Student: The target is the peptidoglycan-associated lipoprotein Pal from the FCB group of bacteria, possibly just one domain of it: MAEEEARLAAEAEALHQEMMSLTTIYFDYDRSDVREDQHSVMDENARKLREYQPEDRVVVEGHTDERGTIEYNLALGERRAEAVKAYLVDAGVAEDRIDTVSYGEERQSVTGSDESALAQNRRVELKRQ

The starting binder is a nanobody, numbered sequentially along its chain: QVQLQESGGGLVQPGGSLRLSCAASGTTFSLLFMGWYRQAPGKERELVASITSDGTIAYAESVEGRFTISRDNVKNTLYLQMNSLKPEDTAMYYCRDFITNSWGQGTQVTVSS

The two are predicted to dock like this:
Amino acid sequence: MAEEEARLAAEAEALHQEMMSLTTIYFDYDRSDVREDQHSVMDENARKLREYQPEDRVVVEGHTDERGTIEYNLALGERRAEAVKAYLVDAGVAEDRIDTVSYGEERQSVTGSDESALAQNRRVELKRQ
Amino acid sequence: QVQLQESGGGLVQPGGSLRLSCAASGTTFSLLFMGWYRQAPGKERELVASITSDGTIAYAESVEGRFTISRDNVKNTLYLQMNSLKPEDTAMYYCRDFITNSWGQGTQVTVSS
């Protein structure tokens, strides 16, 4: 009884966390188009947003690696966030749920100047509010 | 908030069948993890059947083979088909959404000989 209820609560929590979890999207250097190899991830993000807590808002955060000026990278980050927003809208997520913001180069996920680190920073993160 | 409303209970003879429904309303949801519980007089609530979005189903041993849980995500409705009913199945039956921890008000099933 108590053990069964604890197991059910843990399973429910795990399922909740899975559906709240949205996967980061990555970009090529100096590009803002959503790569074709990211489409399946974006389709899954859209499905979760449509099917679970569909009234909640989501913030789409654009990020760049450190190369270029701060102003250029703020604009590039915004274009990446806008491209991801457009993808979500085309996939059936209501436009008024989606806010975009760009951090440009100012919130690096990984420290380093090698291509592996730079590639991980060229990204859009999706955060449920 | 998710609101749950059970229906379909009633008085039936042993060996009979009933189909319970649980209609979900309120904020839109996909019935990701749902269950049926029952509570007989003087006893604790017990889980009868559960279903997850991937189609995984579990039954209490006392009802396996006789009861079938299913859902219709278009109608936002959970079902419990109860066949070969026995007097010991007499109870108040409740549906539960495990994610929101929401319960319905219950529907009475009485199996009398």
């Amino acid at each position: 009884m108590a053990e069964e209820e604890a197991r059910l609560a843990a399973e429910a929590e795990a399922l909740h966390q899975e559906m709240m979890s949205l996967t980061t999207i990555y970009f090529d250097y100096d590009r803002s188009d959503v790569r074709e190899d990211q489409h399946s991830v974006m389709d899954e993000n859209a499905r979760k947003l449509r099917e679970y807590q569909p009234e909640d808002r989501v913030v789409v955060e654009g990020h760049t690696d450190e190369r270029g000026t701060i102003e250029y990278n703020l604009a590039l980050g915004e274009r990446r966030a806008e491209a991801v927003k457009a993808y979500l809208v085309d996939a059936g997520v209501a436009e008024d749920r989606i806010d975009t913001v760009s951090y440009g180069e100012e919130r690096q996920s990984v420290t380093g100047s090698d291509e592996s680190a730079l590639a991980q920073n060229r990204r859009v993160e999706l955060k449920r509010q | 908030q998710v609101q749950l409303q059970e229906s379909g209970g009633g008085l039936v003879q042993p060996g009979g069948s009933l189909r319970l429904s649980c209609a979900a309303s309120g904020t839109t949801f996909s019935l990701l993890f749902m269950g049926w519980y029952r509570q007989a007089p003087g006893k604790e609530r017990e889980l009868v059947a559960s279903i997850t979005s991937d189609g995984t189903i579990a039954y209490a041993e006392s009802v396996e083979g006789r009861f079938t849980i299913s859902r219709d995500n278009v109608k936002n409705t959970l079902y419990l088909q109860m066949n070969s009913l026995k007097p010991e199945d007499t109870a108040m039956y409740y549906c539960r959404d495990f994610i929101t921890n929401s319960w319905g008000q219950g529907t009475q099933v009485t199996v009398s000989s």

How does it sit?

Tutor: Mostly against target helices. In the binder's CDR1 loop, L32 rests on target L15 and Y52, and F33 on E11 and A12. In CDR3, F98 covers target L8, while I99 meets A12, L15, H16 and Y52. Target E5 takes a salt bridge from CDR3's R96 and a hydrogen bond from framework Y37. All structures and outcomes here are computed predictions, not measurements.

Student: Binder F98 lies on target L8. Is F98->H positive, negative or null for affinity?

Tutor: Strongly negative, the prediction says. No reliable pose emerges, so the start remains the incumbent. The smaller, more polar histidine is probably a poor partner for leucine.

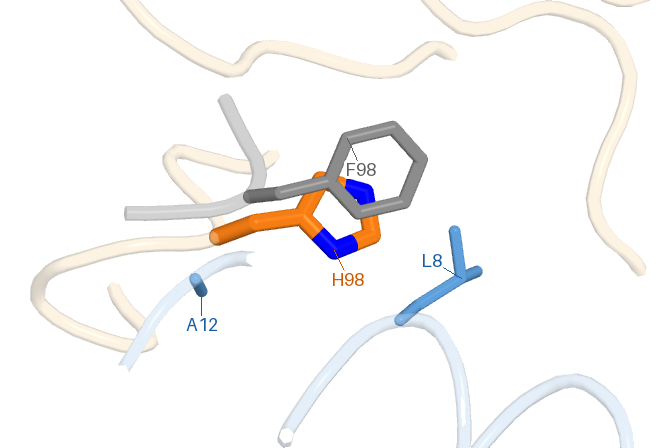
F98->H near target L8 and A12, with the old side chain gray, the new one orange and target residues blue. In every panel, a dashed line is a polar contact in that particular model; some don't hold up in repeat predictions, and the text doesn't count them.

Student: Could T28->I + F33->P + F98->I boost binding? Binder T28 grazes target P54, F33 covers E11 and A12, and F98 covers L8.

Tutor: No, predicted binding falls sharply, and the binder cannot be placed with confidence. Removing both rings may strip too much packing, though the mutations' effects cannot be separated.

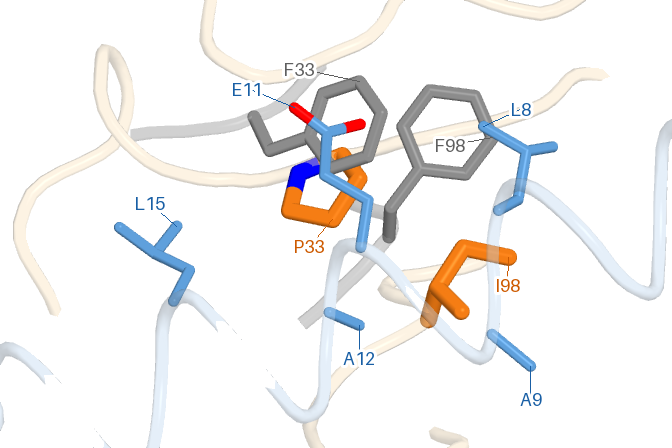
F33->P and F98->I beside target L8, E11, A12 and L15.

Student: Does it bind better with F29->K + F33->W + I99->T? Binder F29 brushes target E51, F33 meets E11 and A12, and I99 sits among A12, L15, H16 and Y52.

Tutor: No, it is modelled as far worse, with no dependable pose. Tryptophan may crowd the helix, and threonine may be too small and polar for the patch around target L15.

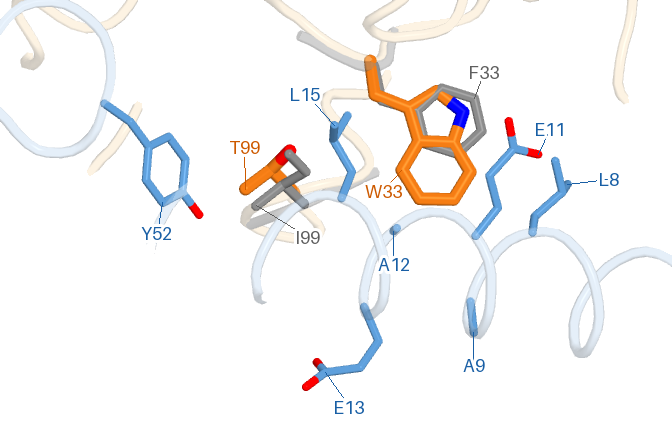
F33->W and I99->T, laid onto the earlier design's pose, near target E11, A12, L15 and Y52.

Student: Is T28->I + F29->G + T52->N bad news? The old residues only skim target P54, E51 and E11, respectively.

Tutor: No, it's good news for predicted binding, and this design becomes the incumbent. In CDR2, N52 hydrogen-bonds to target E11, and neighbouring S53 now rests on L15. Binder I28 and G29 make only glancing contact. The amide reaching a carboxylate plausibly helps, but no mutation is isolated here.

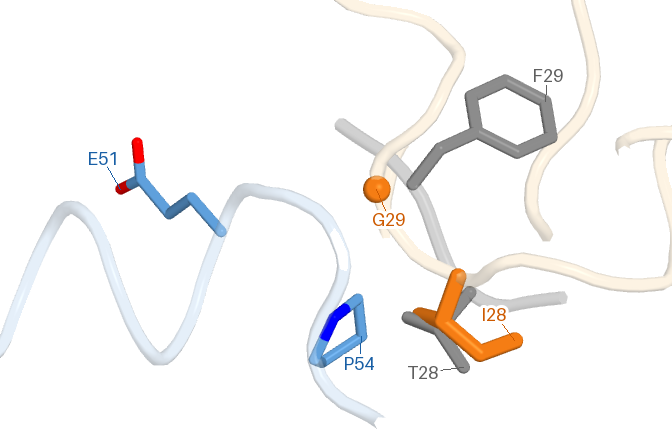
F29->G and T28->I beside target E51 and P54.

Student: Does G29->F + F33->P + N52->T cost anything? In the incumbent, G29 grazes target E51, F33 spans L8, E11 and A12, and N52 bonds to E11.

Tutor: Yes, binding is predicted to drop. Binder F29 finds no steady partner, P33 lies on target A12 and L15, and T52 touches E11 without the hydrogen bond. The pose shifts: binder L47 and S50 gain contacts near the target's N-terminus, while L32 leaves target M19 and Y52, and S53 leaves L15. The ring and amide may help hold the binder in register.

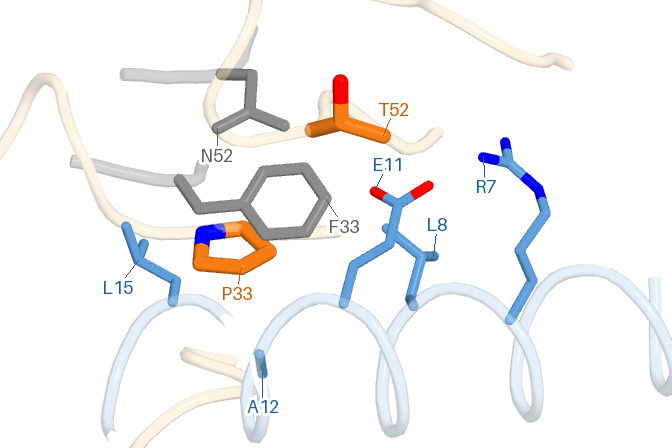
F33->P and N52->T near target L8, E11, A12 and L15.

Student: Binder S53 rests on target L15. Should S53->I go into affinity maturation?

Tutor: No, it seems to undermine predicted binding. I53 keeps target L15 and adds M19, so the contacts don't explain the loss. Perhaps a branched, nonpolar side chain suits the charged surroundings poorly.

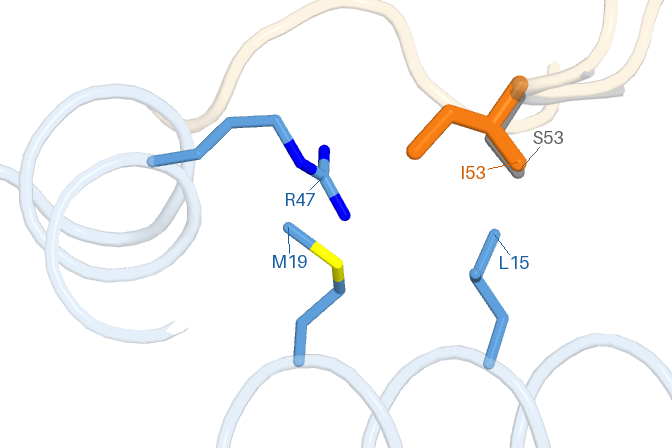
S53->I with target L15, M19 and R47.

Student: Binder N52 bonds to target E11, and F98 covers L8. How do you rate N52->T + F98->I?

Tutor: Negative for computed affinity. T52 has no stable contact, and I98 only brushes target L8 and A12. Binder S53 also loses target L15, and I99 loses Y52. Both replacements probably lack the reach of the residues they displace.

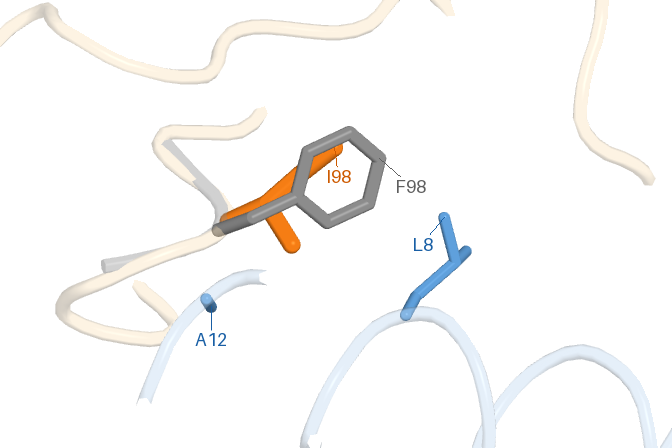
F98->I beside target L8 and A12.

Student: Could F33->V + N52->R + R96->H strengthen binding? Binder F33 spans target L8, E11 and A12, N52 bonds to E11, and R96 pairs with E5.

Tutor: No, weaker binding is expected. V33 keeps the same partners. R52 lies along target R7, L8 and E11, bridging to E11 but bringing its positive charge close to R7. H96 loses target E5. The pose shifts, adding contacts near the target's N-terminus while binder L32 and S53 lose theirs. Repulsion and lost contacts may outweigh the new bridge.

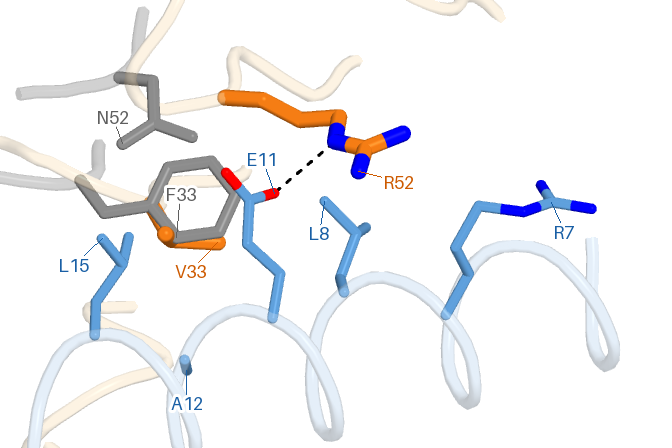
F33->V and N52->R near target R7, L8, E11 and A12.

Student: Is binding better with G29->K + F33->K + R96->L? Binder G29 skims target E51, F33 covers L8, E11 and A12, and R96 bridges to E5.

Tutor: No, far worse in the prediction, with no trustworthy pose. Although the target is acidic, lysine at 33 would face partly nonpolar surface, and leucine cannot form a salt bridge. Either could contribute.

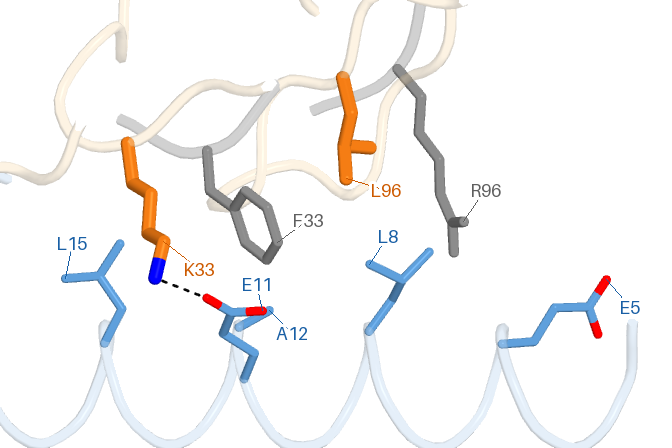
F33->K and R96->L with target E5, L8, E11 and A12.

Student: Is G29->N + L32->Y + F98->M bad news? Binder G29 grazes target E51, L32 now lies against M19 and Y52, and F98 against L8.

Tutor: Yes, very bad news for modelled binding, and the placement is uncertain. Tyrosine may be too bulky at 32, and methionine lacks the flat face of F98, but the blame cannot be apportioned.

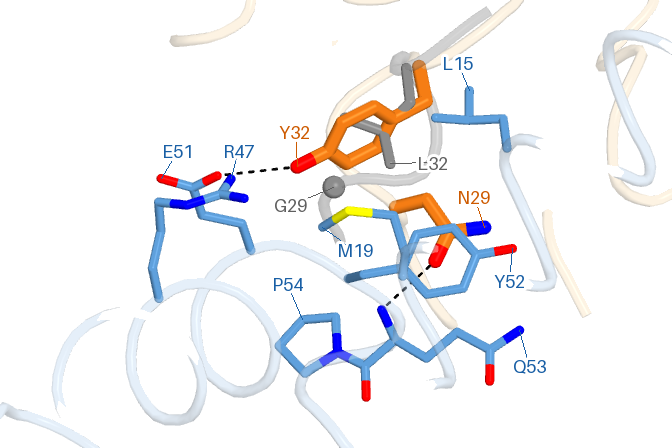
L32->Y and G29->N near target L15, M19, E51 and Y52.

Student: The incumbent's I99 touches target A12, L15 and Y52. Does I99->F cost anything?

Tutor: Yes, much of the predicted binding is lost, and no convincing pose remains. Both residues are hydrophobic, so shape is the likely problem: a broad, rigid ring may not fit here.

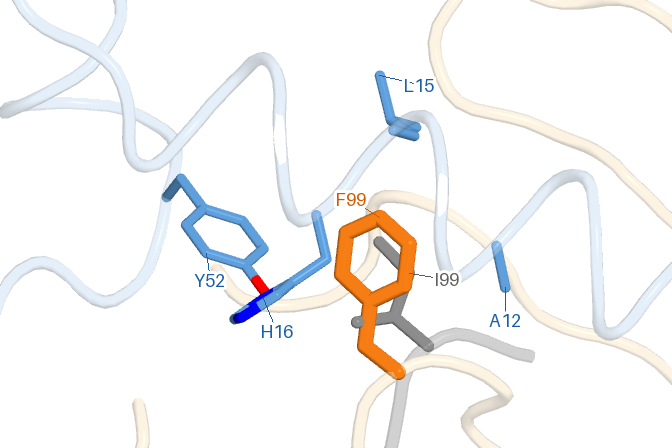
I99->F among target A12, L15, H16 and Y52.

Student: Binder S53 meets target L15, and F98 meets L8. Does S53->F + F98->L belong in affinity maturation?

Tutor: No, it is predicted to undermine binding badly. F53 lies on target E51 instead of L15, and L98 leaves L8 and merely grazes A12. Giving up both leucine contacts probably hurts.

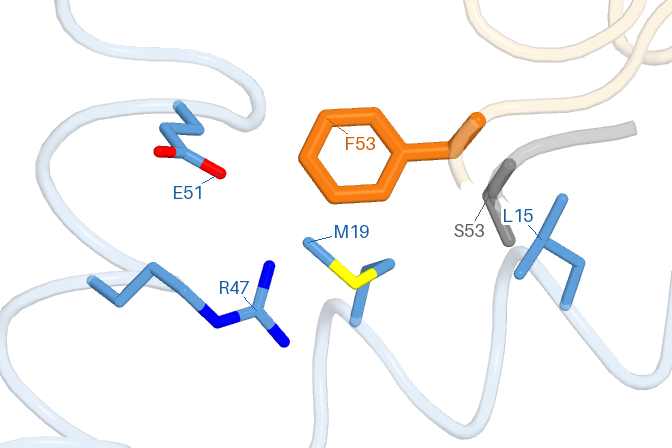
S53->F with target L15, M19, R47 and E51.

Student: How do you rate S53->R + D54->A? Binder S53 rests on target L15, and D54 has no steady partner.

Tutor: Positive for predicted affinity, making this the incumbent. R53 lies across target L15 and M19 and forms salt bridges with E18 and E44, despite the like charge of nearby R47. Arginine's hydrocarbon stem and charged tip seem to suit a greasy patch edged with acids. A54 makes no stable contact, but removing a negative charge near an acidic target could also help.

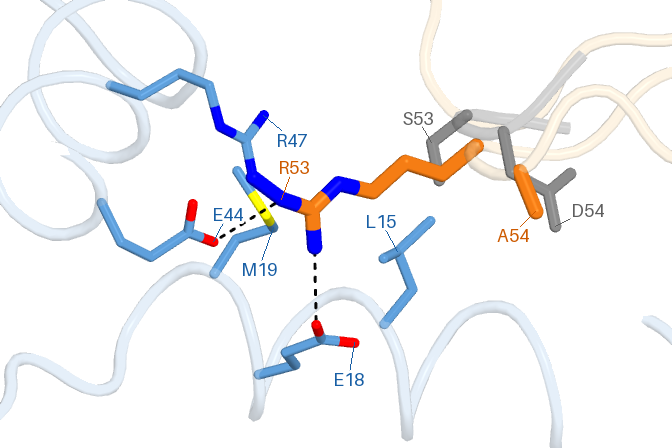
S53->R and D54->A near target L15, E18, M19, E44 and R47.

Student: Could I99->M boost binding? Binder I99 sits against target A12, L15 and Y52.

Tutor: Yes, a large boost is predicted, and this design takes over as incumbent. M99 keeps those partners and adds target H16. In CDR1, T27 now touches target E55, and S30 settles against E51 with a backbone-to-backbone hydrogen bond. Flexible, unbranched methionine probably fits better than a branched chain or a ring, letting the neighbouring loop seat too.

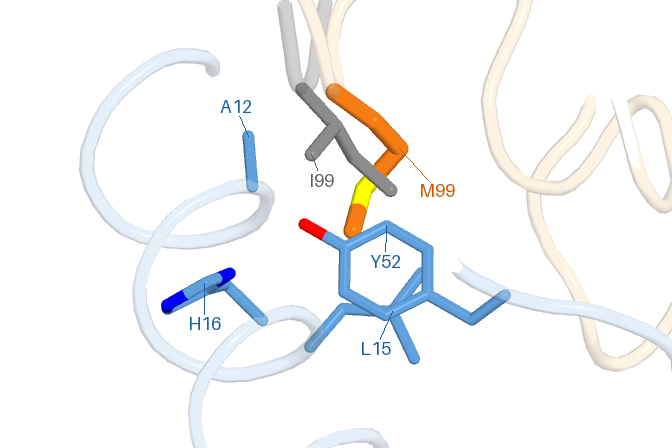
I99->M among target A12, L15, H16 and Y52.

Student: Does it bind better with I28->M + G29->Y + F98->E? Binder I28 brushes target P54, G29 skims R50, E51 and P54, and F98 covers L8.

Tutor: No, computed binding is far worse. M28 still brushes target P54, Y29 has no steady contact, and E98 only grazes L8 and A12. Binder L47 picks up target L8, but Y37 and R96 both lose E5. A carboxylate probably suits the leucine poorly and may disturb those nearby polar bonds.

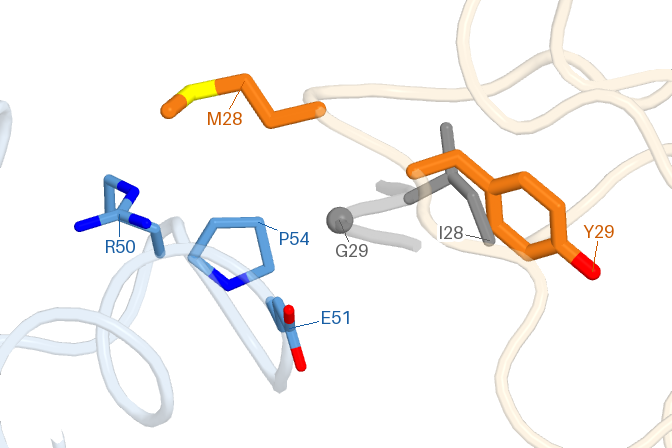
G29->Y and I28->M beside target R50, E51 and P54.

Student: Is F33->P + R53->S + M99->I bad news? Binder F33 spans target L8, E11 and A12. R53 covers L15 and M19 and bridges to E18, E44 and now E51, while M99 meets A12, L15, H16 and Y52.

Tutor: Yes, a large loss is predicted. P33 loses target L8, S53 trades the arginine's contacts for hydrogen bonds to E11, and I99 loses H16. The pose shifts: binder L47 gains target M1 and E5, and T27 gains P54, but S30 leaves E51 and L32 leaves M19. Undoing mutations from earlier gains while removing the ring probably weakens several anchors together.

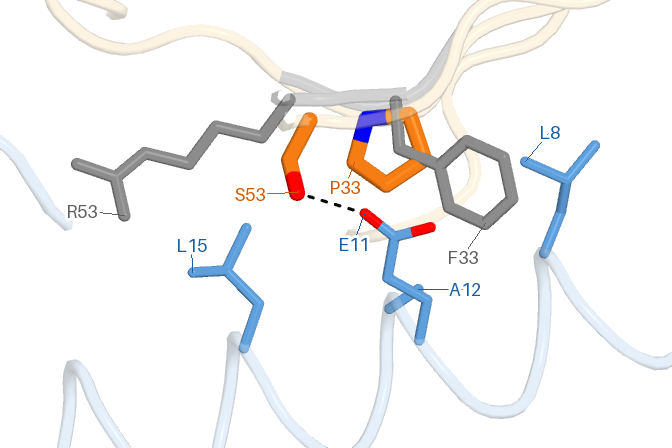
R53->S and F33->P near target L8, E11, A12 and L15, with the old binder laid onto the new pose.

Student: Which design is best overall?

Tutor: The incumbent carrying T28->I + F29->G + T52->N + S53->R + D54->A + I99->M. It is predicted to bind far better than the start, with a confidently modelled interface.

Its sequence is: QVQLQESGGGLVQPGGSLRLSCAASGTIGSLLFMGWYRQAPGKERELVASINRAGTIAYAESVEGRFTISRDNVKNTLYLQMNSLKPEDTAMYYCRDFMTNSWGQGTQVTVSS

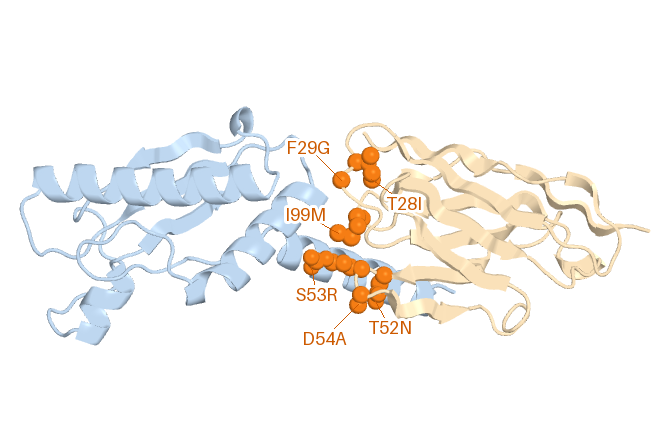
The whole final complex, with the target pale blue, the binder pale orange and side chains that differ from the start as orange spheres.

Student: What does this target want from a binder?

Tutor: The predictions favor well-fitted nonpolar cover for target L8, A12, L15, M19 and Y52, supplied by binder L32, F33, F98 and M99. Single mutations give the clearest evidence: flexible methionine beats isoleucine and phenylalanine at 99, and phenylalanine beats histidine at 98. Support for L32 and F33 comes only from combined mutations.

Around that core, they favor partners for the target's glutamates: binder Y37 and R96 for E5, an amide at 52 for E11, the S30 backbone for E51, and arginine at 53, accompanied by alanine at 54, for E18, E44 and E51.

They disfavor polar or acidic residues at binder position 98, a phenyl ring at 99, purely hydrophobic bulk at 53, and designs that give up F33, F98 or R96.